The target is a flavin reductase like domain-containing protein from Burkholderiales.

Target sequence: MSTCAAPGGLLLSTDWDKRSLRTTLGRFATGVTIVTTRGPDGSCIGLTVNSFSALSLDPPLVLWSLGKSQGSLEAFRNCSQFAINVLSESQIALSQRFSSPIADRFAGVEFACSDDGIPLIGGCAAYFLCNSYQHMELGDHLLFVGQVERLGMTRDRALLFHDGAYGIPASHPEWRPQSPSVS

Starting binder sequence: SKEDKKYFLIIELADGATLEVRTKDEEELKAAYKAWFASLTPEEQAAAKKLVEENKDNPFGGAWFLD

The two are predicted to dock like this:
Amino acid sequence: MSTCAAPGGLLLSTDWDKRSLRTTLGRFATGVTIVTTRGPDGSCIGLTVNSFSALSLDPPLVLWSLGKSQGSLEAFRNCSQFAINVLSESQIALSQRFSSPIADRFAGVEFACSDDGIPLIGGCAAYFLCNSYQHMELGDHLLFVGQVERLGMTRDRALLFHDGAYGIPASHPEWRPQSPSVS
Amino acid sequence: SKEDKKYFLIIELADGATLEVRTKDEEELKAAYKAWFASLTPEEQAAAKKLVEENKDNPFGGAWFLD
């Protein structure tokens, strides 16, 4: 078995399975988002992902990815716009709903629409309304890049996902915010 | 102390047929799905299979554990 040692004696393995990969990926804490769009028939489309990340400031780009077997794939592949709804700490139930096999995920859900009809889920910590910029097939996923056209945030704390469990932000006991420069 | 439910499965069909299971036992989740599936009409069974297949790879959902 091929190995490489990190400091502290941890052995890095080349002989791992899909479950080990998922568990190891889960050591990296993320936010939780619901990505939303409209299908060509006017239906509201949305799903929970934690693959959202920043990409560029100029132009302002974000990214996320979607498995090729997901039922919403063609809606996102063909949409001109989508929104990133960053879930707040109170929204575990919405995270579970938008990741479940539910025919009408939007039934009973509070949301508004953008001027172009893109759903914006009520109660989120932040929003990015994006124009589709590019997508590409990479492995068993499509990578989607959005150019941010509008954004907003609230005072609500973000929902976190780490080690397969939901969490909320807490200040590190040694952290002090740096004072902004006034000069 | 409160015990966390490790597994959940939520399925809702367009006609209102639903399954919601939260458990610490993956086999209970599979058994509940099989029993619920068997109770469905053939049209509902087709809809359930399609909907589950379209969502089974989402790491947040419970569809991972279904056939």
């Amino acid at each position: 078995m091929s190995t490489c040692a990190a400091p502290g004696g941890l052995l890095l393995s080349t002989d791992w399975d899909k479950r080990s990969l998922r568990t190891t990926l889960g050591r990296f804490a993320t936010g939780v988002t619901i990505v939303t769009t409209r299908g060509p028939d006017g239906s509201c489309i949305g799903l929970t992902v934690n693959s959202f990340s920043a990409l560029s400031l100029d132009p302002p780009l974000v990214l996320w990815s979607l498995g090729k077997s997901q039922g919403s794939l063609e809606a996102f592949r063909n949409c001109s716009q989508f929104a990133i709804n960053v879930l707040s700490e109170s929204q575990i139930a919405l995270s579970q709903r938008f990741s479940s096999p539910i025919a009408d995920r939007f039934a009973g859900v509070e949301f508004a629409c953008s001027d172009d009809g893109i759903p914006l889920i009520g109660g989120c910590a932040a929003y990015f309304l994006c124009n589709s910029y590019q997508h590409m097939e990479l492995g068993d996923h499509l990578l989607f890049v959005g150019q941010v056209e509008r954004l907003g945030m609230t005072r609500d704390r973000a929902l976190l996902f780490h080690d397969g469990a939901y969490g909320i932000p807490a200040s590190h006991p040694e952290w002090r915010p740096q004072s902004p420069s006034v000069s | 102390s409160k015990e966390d439910k490790k597994y959940f499965l939520i399925i809702e069909l367009a006609d209102g047929a639903t399954l919601e299971v939260r458990t610490k036992d993956e086999e209970e989740l599979k058994a509940a799905y099989k029993a619920w599936f068997a109770s469905l009409t053939p049209e509902e069974q087709a809809a359930a299979k399609k909907l589950v297949e379209e969502n089974k790879d989402n790491p947040f959902g419970g569809a991972w554990f279904l056939d």

Nothing here is measured in a lab: the structures and the effects of the mutations are all computed predictions.

## Variant 1

We begin by changing the binder's Glu12 to Asp, in its first strand, and Asp57 to Leu, in a loop. The predicted effect is negative. Asp12 keeps the backbone hydrogen bonds to target Pro101 and Ala103 but loses the salt bridge to target Arg97, probably because it is shorter. Leu57 trades a hydrogen bond to target Ser69 for a backbone one to Gln70, and the binder shifts.

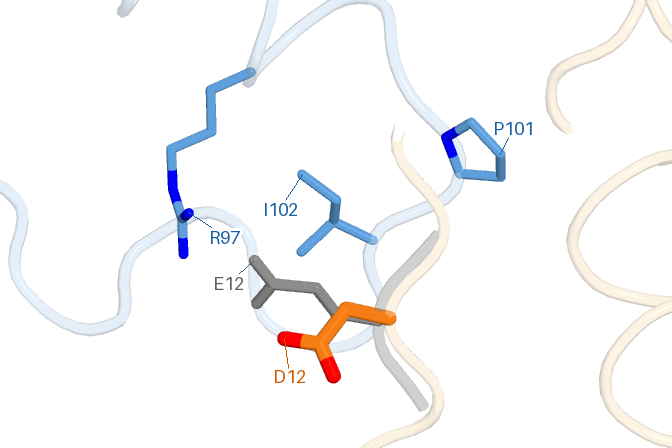
Glu12 to Asp, with the old side chain gray, the new one orange, and target Arg97, Pro101 and Ile102 blue. The close-ups each come from a single predicted structure, whose polar contacts are dashed; the discussion ignores those that don't recur across predictions.

## Variant 2

Returning to the start, we combine Phe8 to Tyr, Ile10 to Lys and Glu12 to Asp in the first strand with Glu54 to Asp in the second helix. This is a poorer predicted binder. Most contacts survive, but the salt bridge to target Arg97 disappears again. Lys10 also puts a charged residue against the target's nonpolar Ile102, which may add to the cost.

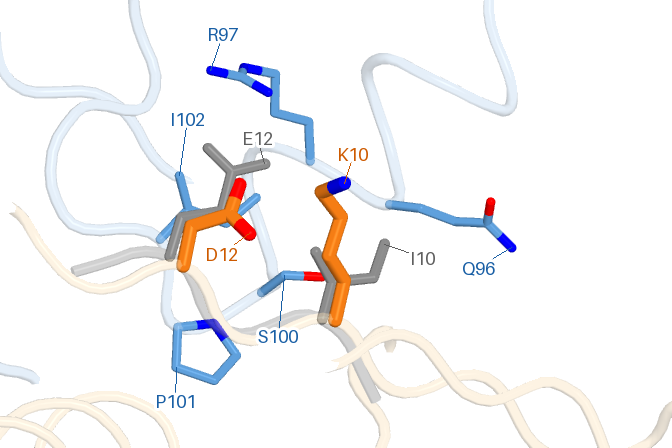
Glu12 to Asp and Ile10 to Lys, beside target Gln96, Arg97 and Ile102.

## Variant 3

Next come Ala14 to Phe and Asn58 to His, both in loops, with Glu54 to His. The set is computed to be strongly unfavorable. Originally, Glu54 rests on target Gly71, Asn58 hydrogen-bonds to the backbone of target Thr48, and Ala14 grazes target Ala103. Rings may fit these places badly, but the variant cannot be placed reliably enough to tell.

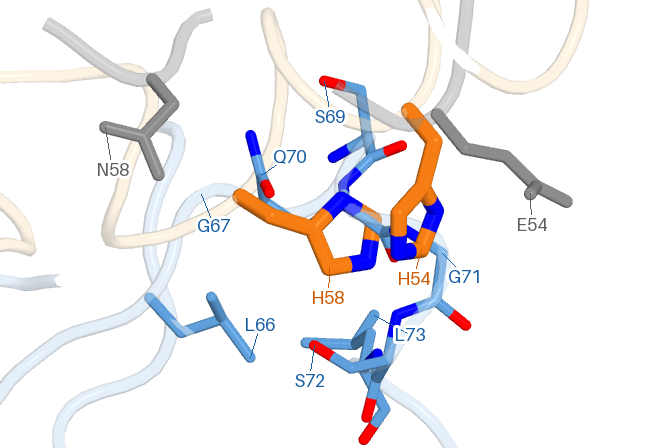
Glu54 to His and Asn58 to His, overlaid on the earlier pose near target Ser69, Gln70 and Gly71.

## Variant 4

Now take Val52 to Leu in the second helix, Pro59 to Phe in the following loop, and Trp64 to Phe in the third helix. The predicted effect is essentially neutral, so the start remains the running best. Leu52 still lies against target Pro101, Phe59 reaches target Leu25 and His141, and Glu54 gains a backbone hydrogen bond to target Gln70. Why the added contacts bring no gain is unclear.

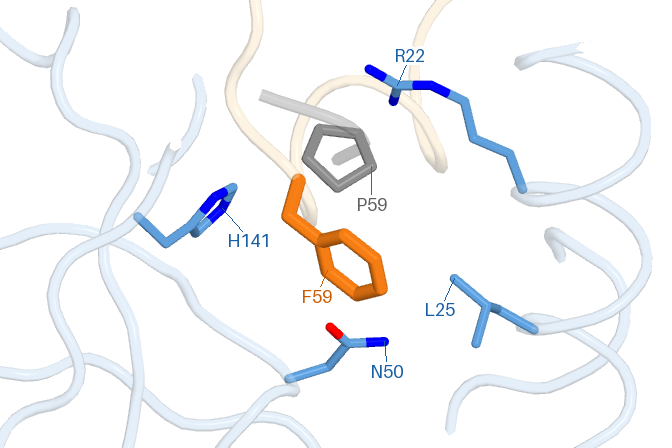
Pro59 to Phe near target Leu25 and His141, with the old binder overlaid on the new pose.

## Variant 5

Here we change Ile10 to Val, Glu53 to Gln in the second helix, and Asn58 to Asp. The result is a poorer predicted binder. Val10 still meets target Ile102, but Asp58 loses the hydrogen bond to the backbone of target Thr48, plausibly because aspartate lacks asparagine's donor group. The binder moves, and its Arg22 lets go of target Gln96.

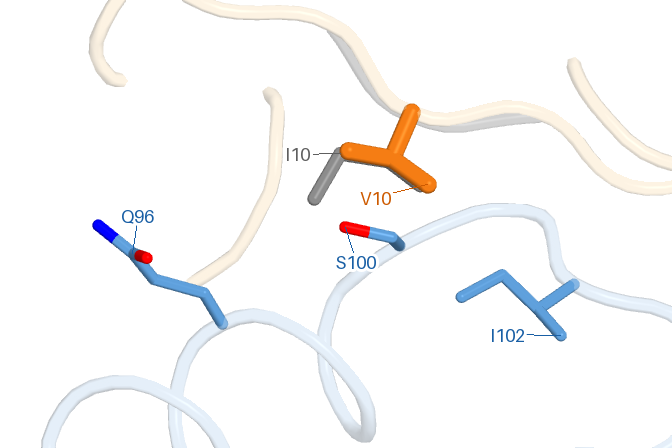
Ile10 to Val, with target Gln96, Ser100 and Ile102.

## Variant 6

This variant carries Ile10 to Met, Leu51 to Ala in the second helix, and Ala63 to Pro in the third. Its predicted effect is strongly negative. Leu51 normally covers target Pro101, Ile102 and Ala103. Alanine would remove much of that packing, and proline could distort its helix, though without a dependable model of the complex both remain inferences.

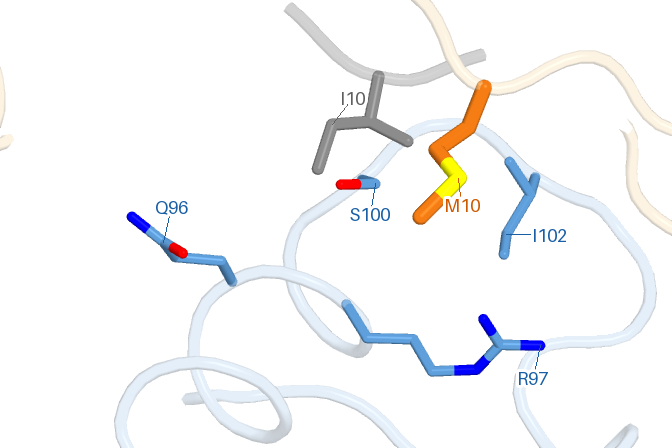
Ile10 to Met, near target Gln96, Arg97 and Ile102.

## Variant 7

Consider Ile10 to Leu, Glu53 to Val, Asn55 to Ser and Phe60 to Thr. Together they give a much poorer predicted binder. In the running best, Asn55 in the second helix hydrogen-bonds to target Arg105, while the loop residue Phe60 nestles among target Val32, Thr48, Val49, Asn50, Phe161 and Tyr166. Shrinking both at once may cost too much, but the new arrangement is uncertain and no single mutation can be blamed.

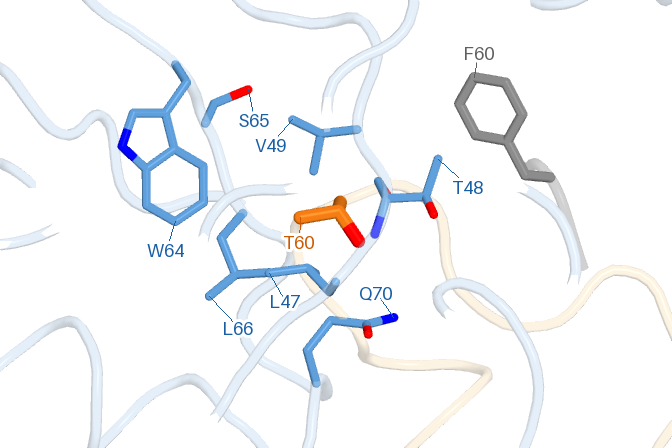
Phe60 to Thr, overlaid on the earlier pose near target Leu47, Thr48 and Val49.

## Variant 8

What about Glu12 to Trp, Asn55 to Lys, Asn58 to Ser and Phe60 to Tyr? These are computed to be highly unfavorable. No convincing bound position emerges, so we reason from the old contacts. Tryptophan cannot form the salt bridge to target Arg97, and Lys55 would bring a positive charge toward target Arg105.

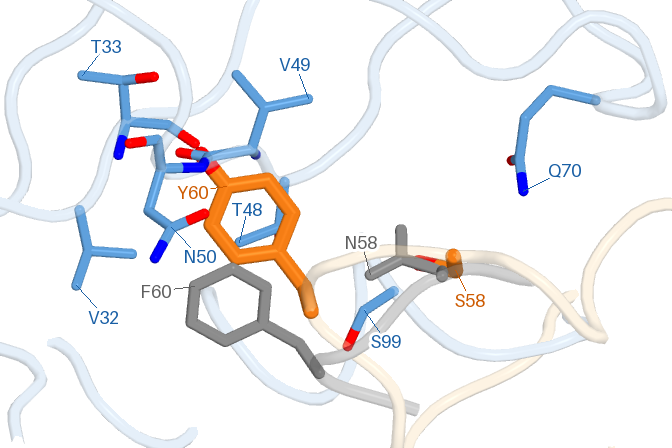
Phe60 to Tyr and Asn58 to Ser, overlaid on the earlier pose near target Val32, Thr48 and Ser99.

## Variant 9

We now pair Glu3 to Tyr, in the binder's opening loop, with Phe60 to Thr. The predicted effect is positive, and this becomes the running best. Where Glu3 has no lasting contact, Tyr3 lies against Ile92, Ala93 and Gln96 on a target helix. Thr60 keeps only target Thr48, Asn50 and Phe161, but adds a backbone hydrogen bond to Ser99. The new contacts may outweigh the lost packing, although we cannot separate the two mutations.

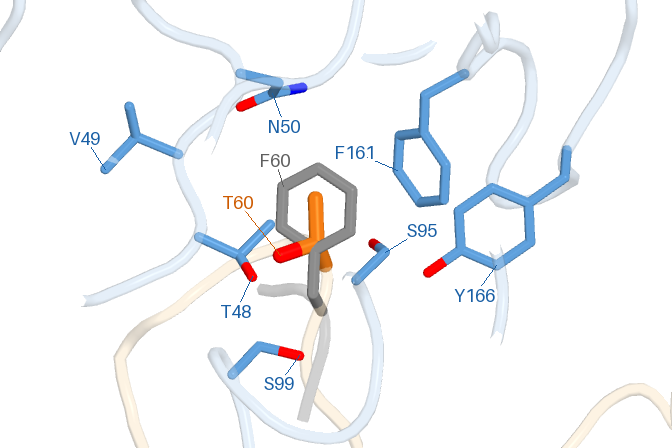
Phe60 to Thr, among target Thr48, Asn50, Ser99 and Phe161.

## Variant 10

With Tyr3 and Thr60 in place, we change Leu51 to Ile, Asn55 to Ile and the adjoining loop's Lys56 to Ile. This is a far poorer predicted binder. Isoleucine cannot replace Asn55's hydrogen bond to target Arg105, and its early branching may suit the second helix poorly. The modelled complex is too uncertain to confirm either idea.

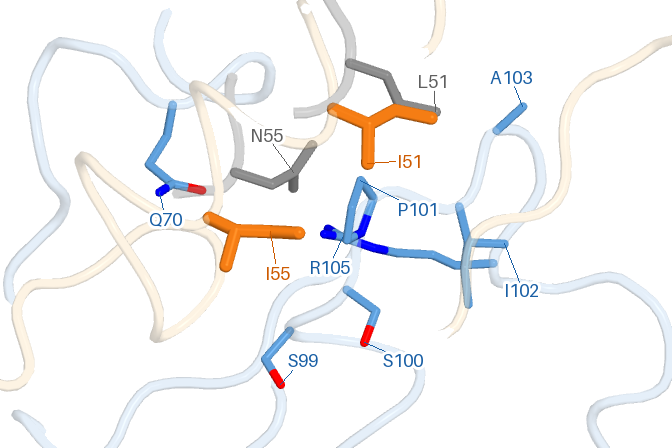
Asn55 to Ile and Leu51 to Ile, overlaid on the earlier pose near target Pro101, Ile102 and Arg105.

## Variant 11

Next are Leu13 to Asp in the first strand, Arg22 to Pro in the second, and Glu54 to Arg. The predicted effect is large and negative. Proline cannot supply the hydrogen bond from binder Arg22 to target Gln96, and both proline and aspartate tend to weaken strands. The fold itself may suffer, though we have no trustworthy complex to inspect.

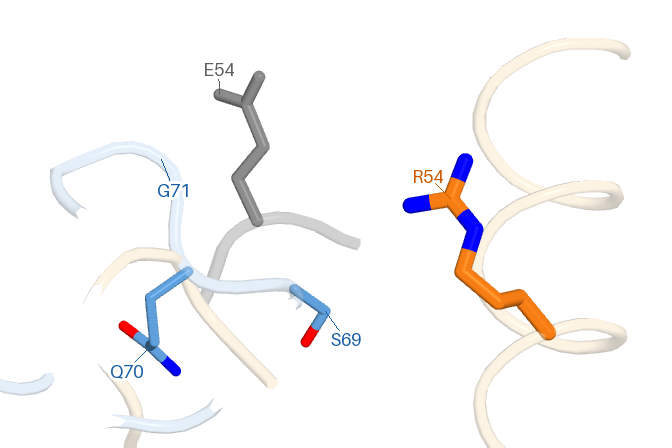
Glu54 to Arg, overlaid on the earlier pose beside target Ser69, Gln70 and Gly71.

## Variant 12

Here the mutations are Tyr3 to Leu, Glu12 to Met, Leu51 to Phe and Glu54 to Asn. They are computed to be very unfavorable. The binder gives up both the ring lying on the target helix and the charge that pairs with target Arg97, while Phe51 might crowd the target loop around Ile102. Where this variant would sit is unresolved.

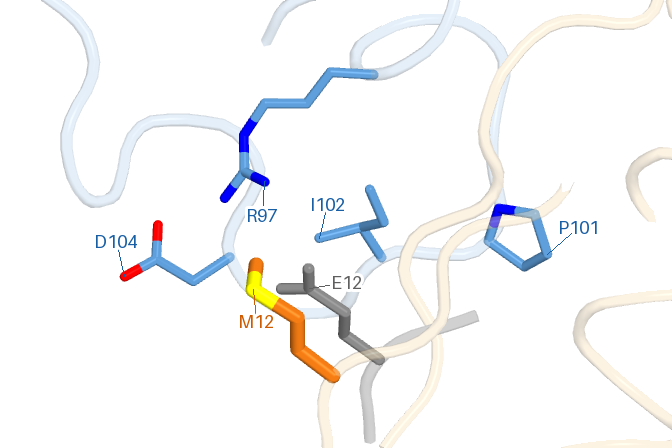
Glu12 to Met, overlaid on the earlier pose near target Arg97, Pro101 and Ile102.

## Variant 13

Now we change Phe37 to Leu in the first helix, Thr60 to Phe, and Phe65 to Leu in the third helix. This is a better predicted binder, and all three carry forward. Phe60 regains target Val32, Val49 and Tyr166, and Asn58 switches its hydrogen bond from the backbone of target Thr48 to that of Ser99. Refilling this largely nonpolar site plausibly helps. Leu37 has no stable contact and Leu65 only brushes target Arg19, but either could act through the fold.

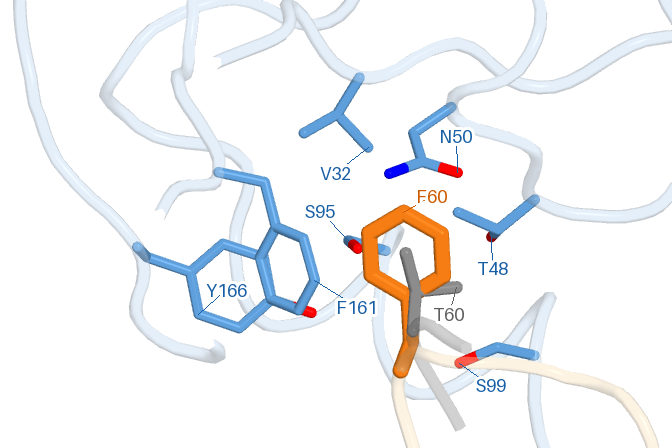
Thr60 to Phe, among target Val32, Thr48, Phe161 and Tyr166.

## Variant 14

In the first strand, we try Phe8 to Leu with Ile10 to Tyr. The predicted effect is sharply negative. Leu8 still touches target Gln96, and Tyr10 reaches target Ser100 as well as Ile102. Elsewhere, however, Glu12 loses its salt bridge to target Arg97, binder Arg22 loses its hydrogen bond to target Gln96, and Asn58 returns to target Thr48. Perhaps the reshaped strand pushes nearby polar partners out of alignment.

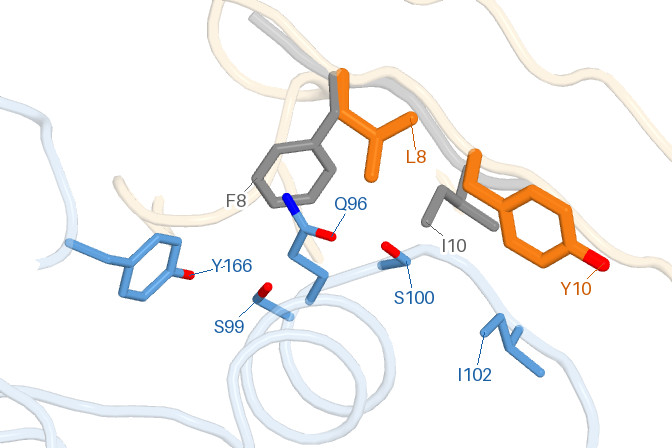
Ile10 to Tyr and Phe8 to Leu, beside target Gln96, Ser100 and Ile102.

## Variant 15

Take Phe8 to Thr, Glu12 to Tyr and Asp57 to Glu. We get a much poorer predicted binder. The binder's Thr8, Tyr3 and Arg22 all come away from target Gln96, Tyr3 also leaves target Ile92, and Tyr12 cannot form the salt bridge to target Arg97. Glu57 gains a salt bridge to the target's own Arg22, apparently too little to compensate.

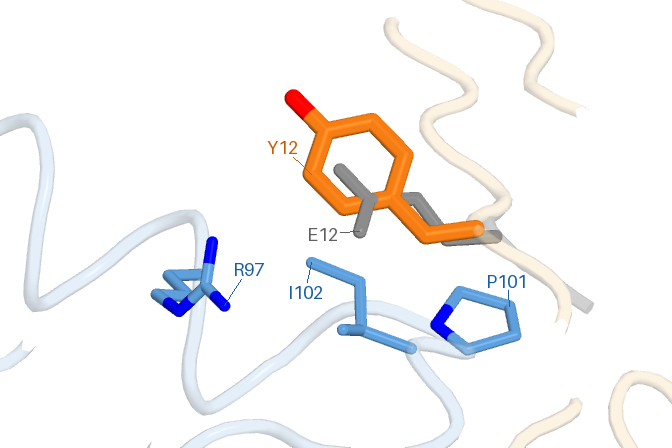
Glu12 to Tyr, with target Arg97, Pro101 and Ile102.

## Variant 16

This time we combine Glu26 to Asn in the first helix with Glu54 to Ala, Asn55 to Glu and Phe60 to Gly. The combination is computed to be strongly unfavorable. Gly60 leaves the nonpolar site nearly empty, Asn26 drops a salt bridge to target Arg19, and the binder shifts, its Trp64 leaving target Arg22. These losses seem to outweigh a new salt bridge between Glu55 and target Arg105.

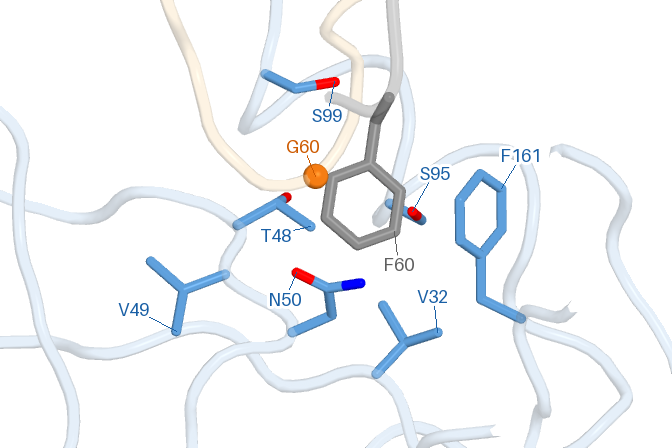
Phe60 to Gly, with target Val32, Thr48, Val49, Asn50 and Phe161.

## Variant 17

We turn to Ser1 to Gly and Lys24 to Asp in loops, Ala32 to Glu in the first helix, and Phe60 to Leu. The predicted effect is positive, and all four are kept. Leu60 retains most of phenylalanine's packing, losing target Tyr166 but making a backbone hydrogen bond to Ser99. Asn58 moves from the backbone of target Ser99 to that of Thr48, and Tyr3 gains a hydrogen bond to the backbone of target Ala93. Leucine may let the loop settle more comfortably, though the other three mutations could contribute without any lasting target contact.

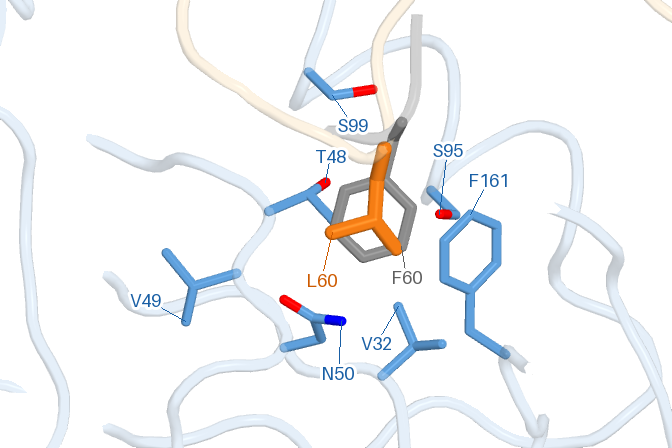
Phe60 to Leu, among target Val32, Thr48, Val49, Ser99 and Phe161.

## What the target wants

Variant 17 is the best overall and a far better predicted binder than the start. It carries Gly1, Tyr3, Asp24, Glu32, Leu37, Leu60 and Leu65.

Final binder sequence: GKYDKKYFLIIELADGATLEVRTDDEEELKAEYKAWLASLTPEEQAAAKKLVEENKDNPLGGAWLLD

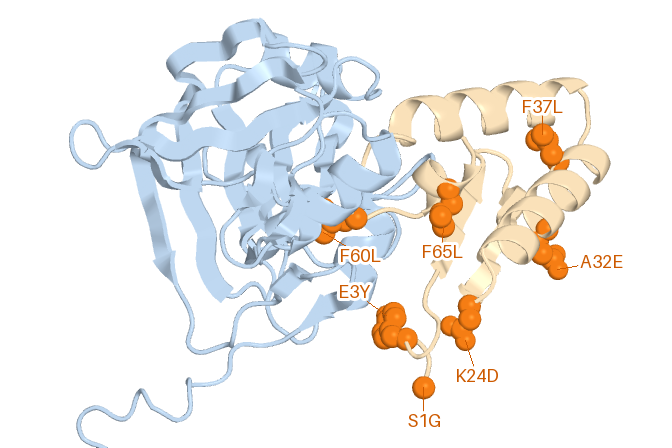
The whole final complex, with the target pale blue, the binder pale orange, and side chains that differ from the start as orange spheres.

Because every variant changes several residues, our lessons rest on patterns. The predictions favor a binder that holds the target's Pro101 to Ala103 loop with nonpolar side chains, here Ile10, Ile11, Leu51 and Val52. They favor glutamate at binder position 12, pairing with that loop through its backbone while reaching target Arg97. They also favor asparagines at 55 and 58, hydrogen-bonding to target Arg105 and the target backbone, and keeping Glu54 against target Gly71.

On the target helix, the favored arrangement has the binder's aromatic Tyr3 and Phe8 and its hydrogen-bonding Arg22 gathered around target Gln96. At binder position 60, facing target Val32, Val49 and Phe161, the predictions lean toward a substantial nonpolar residue, leucine or phenylalanine, although threonine is tolerated alongside Tyr3.

They disfavor variants that shorten or neutralize Glu12, replace Phe8, Ile10 or Leu51, alter either asparagine, strip position 60 to glycine, or put proline into a strand or helix. In these predictions, a new salt bridge elsewhere does not make up for losing the central contacts.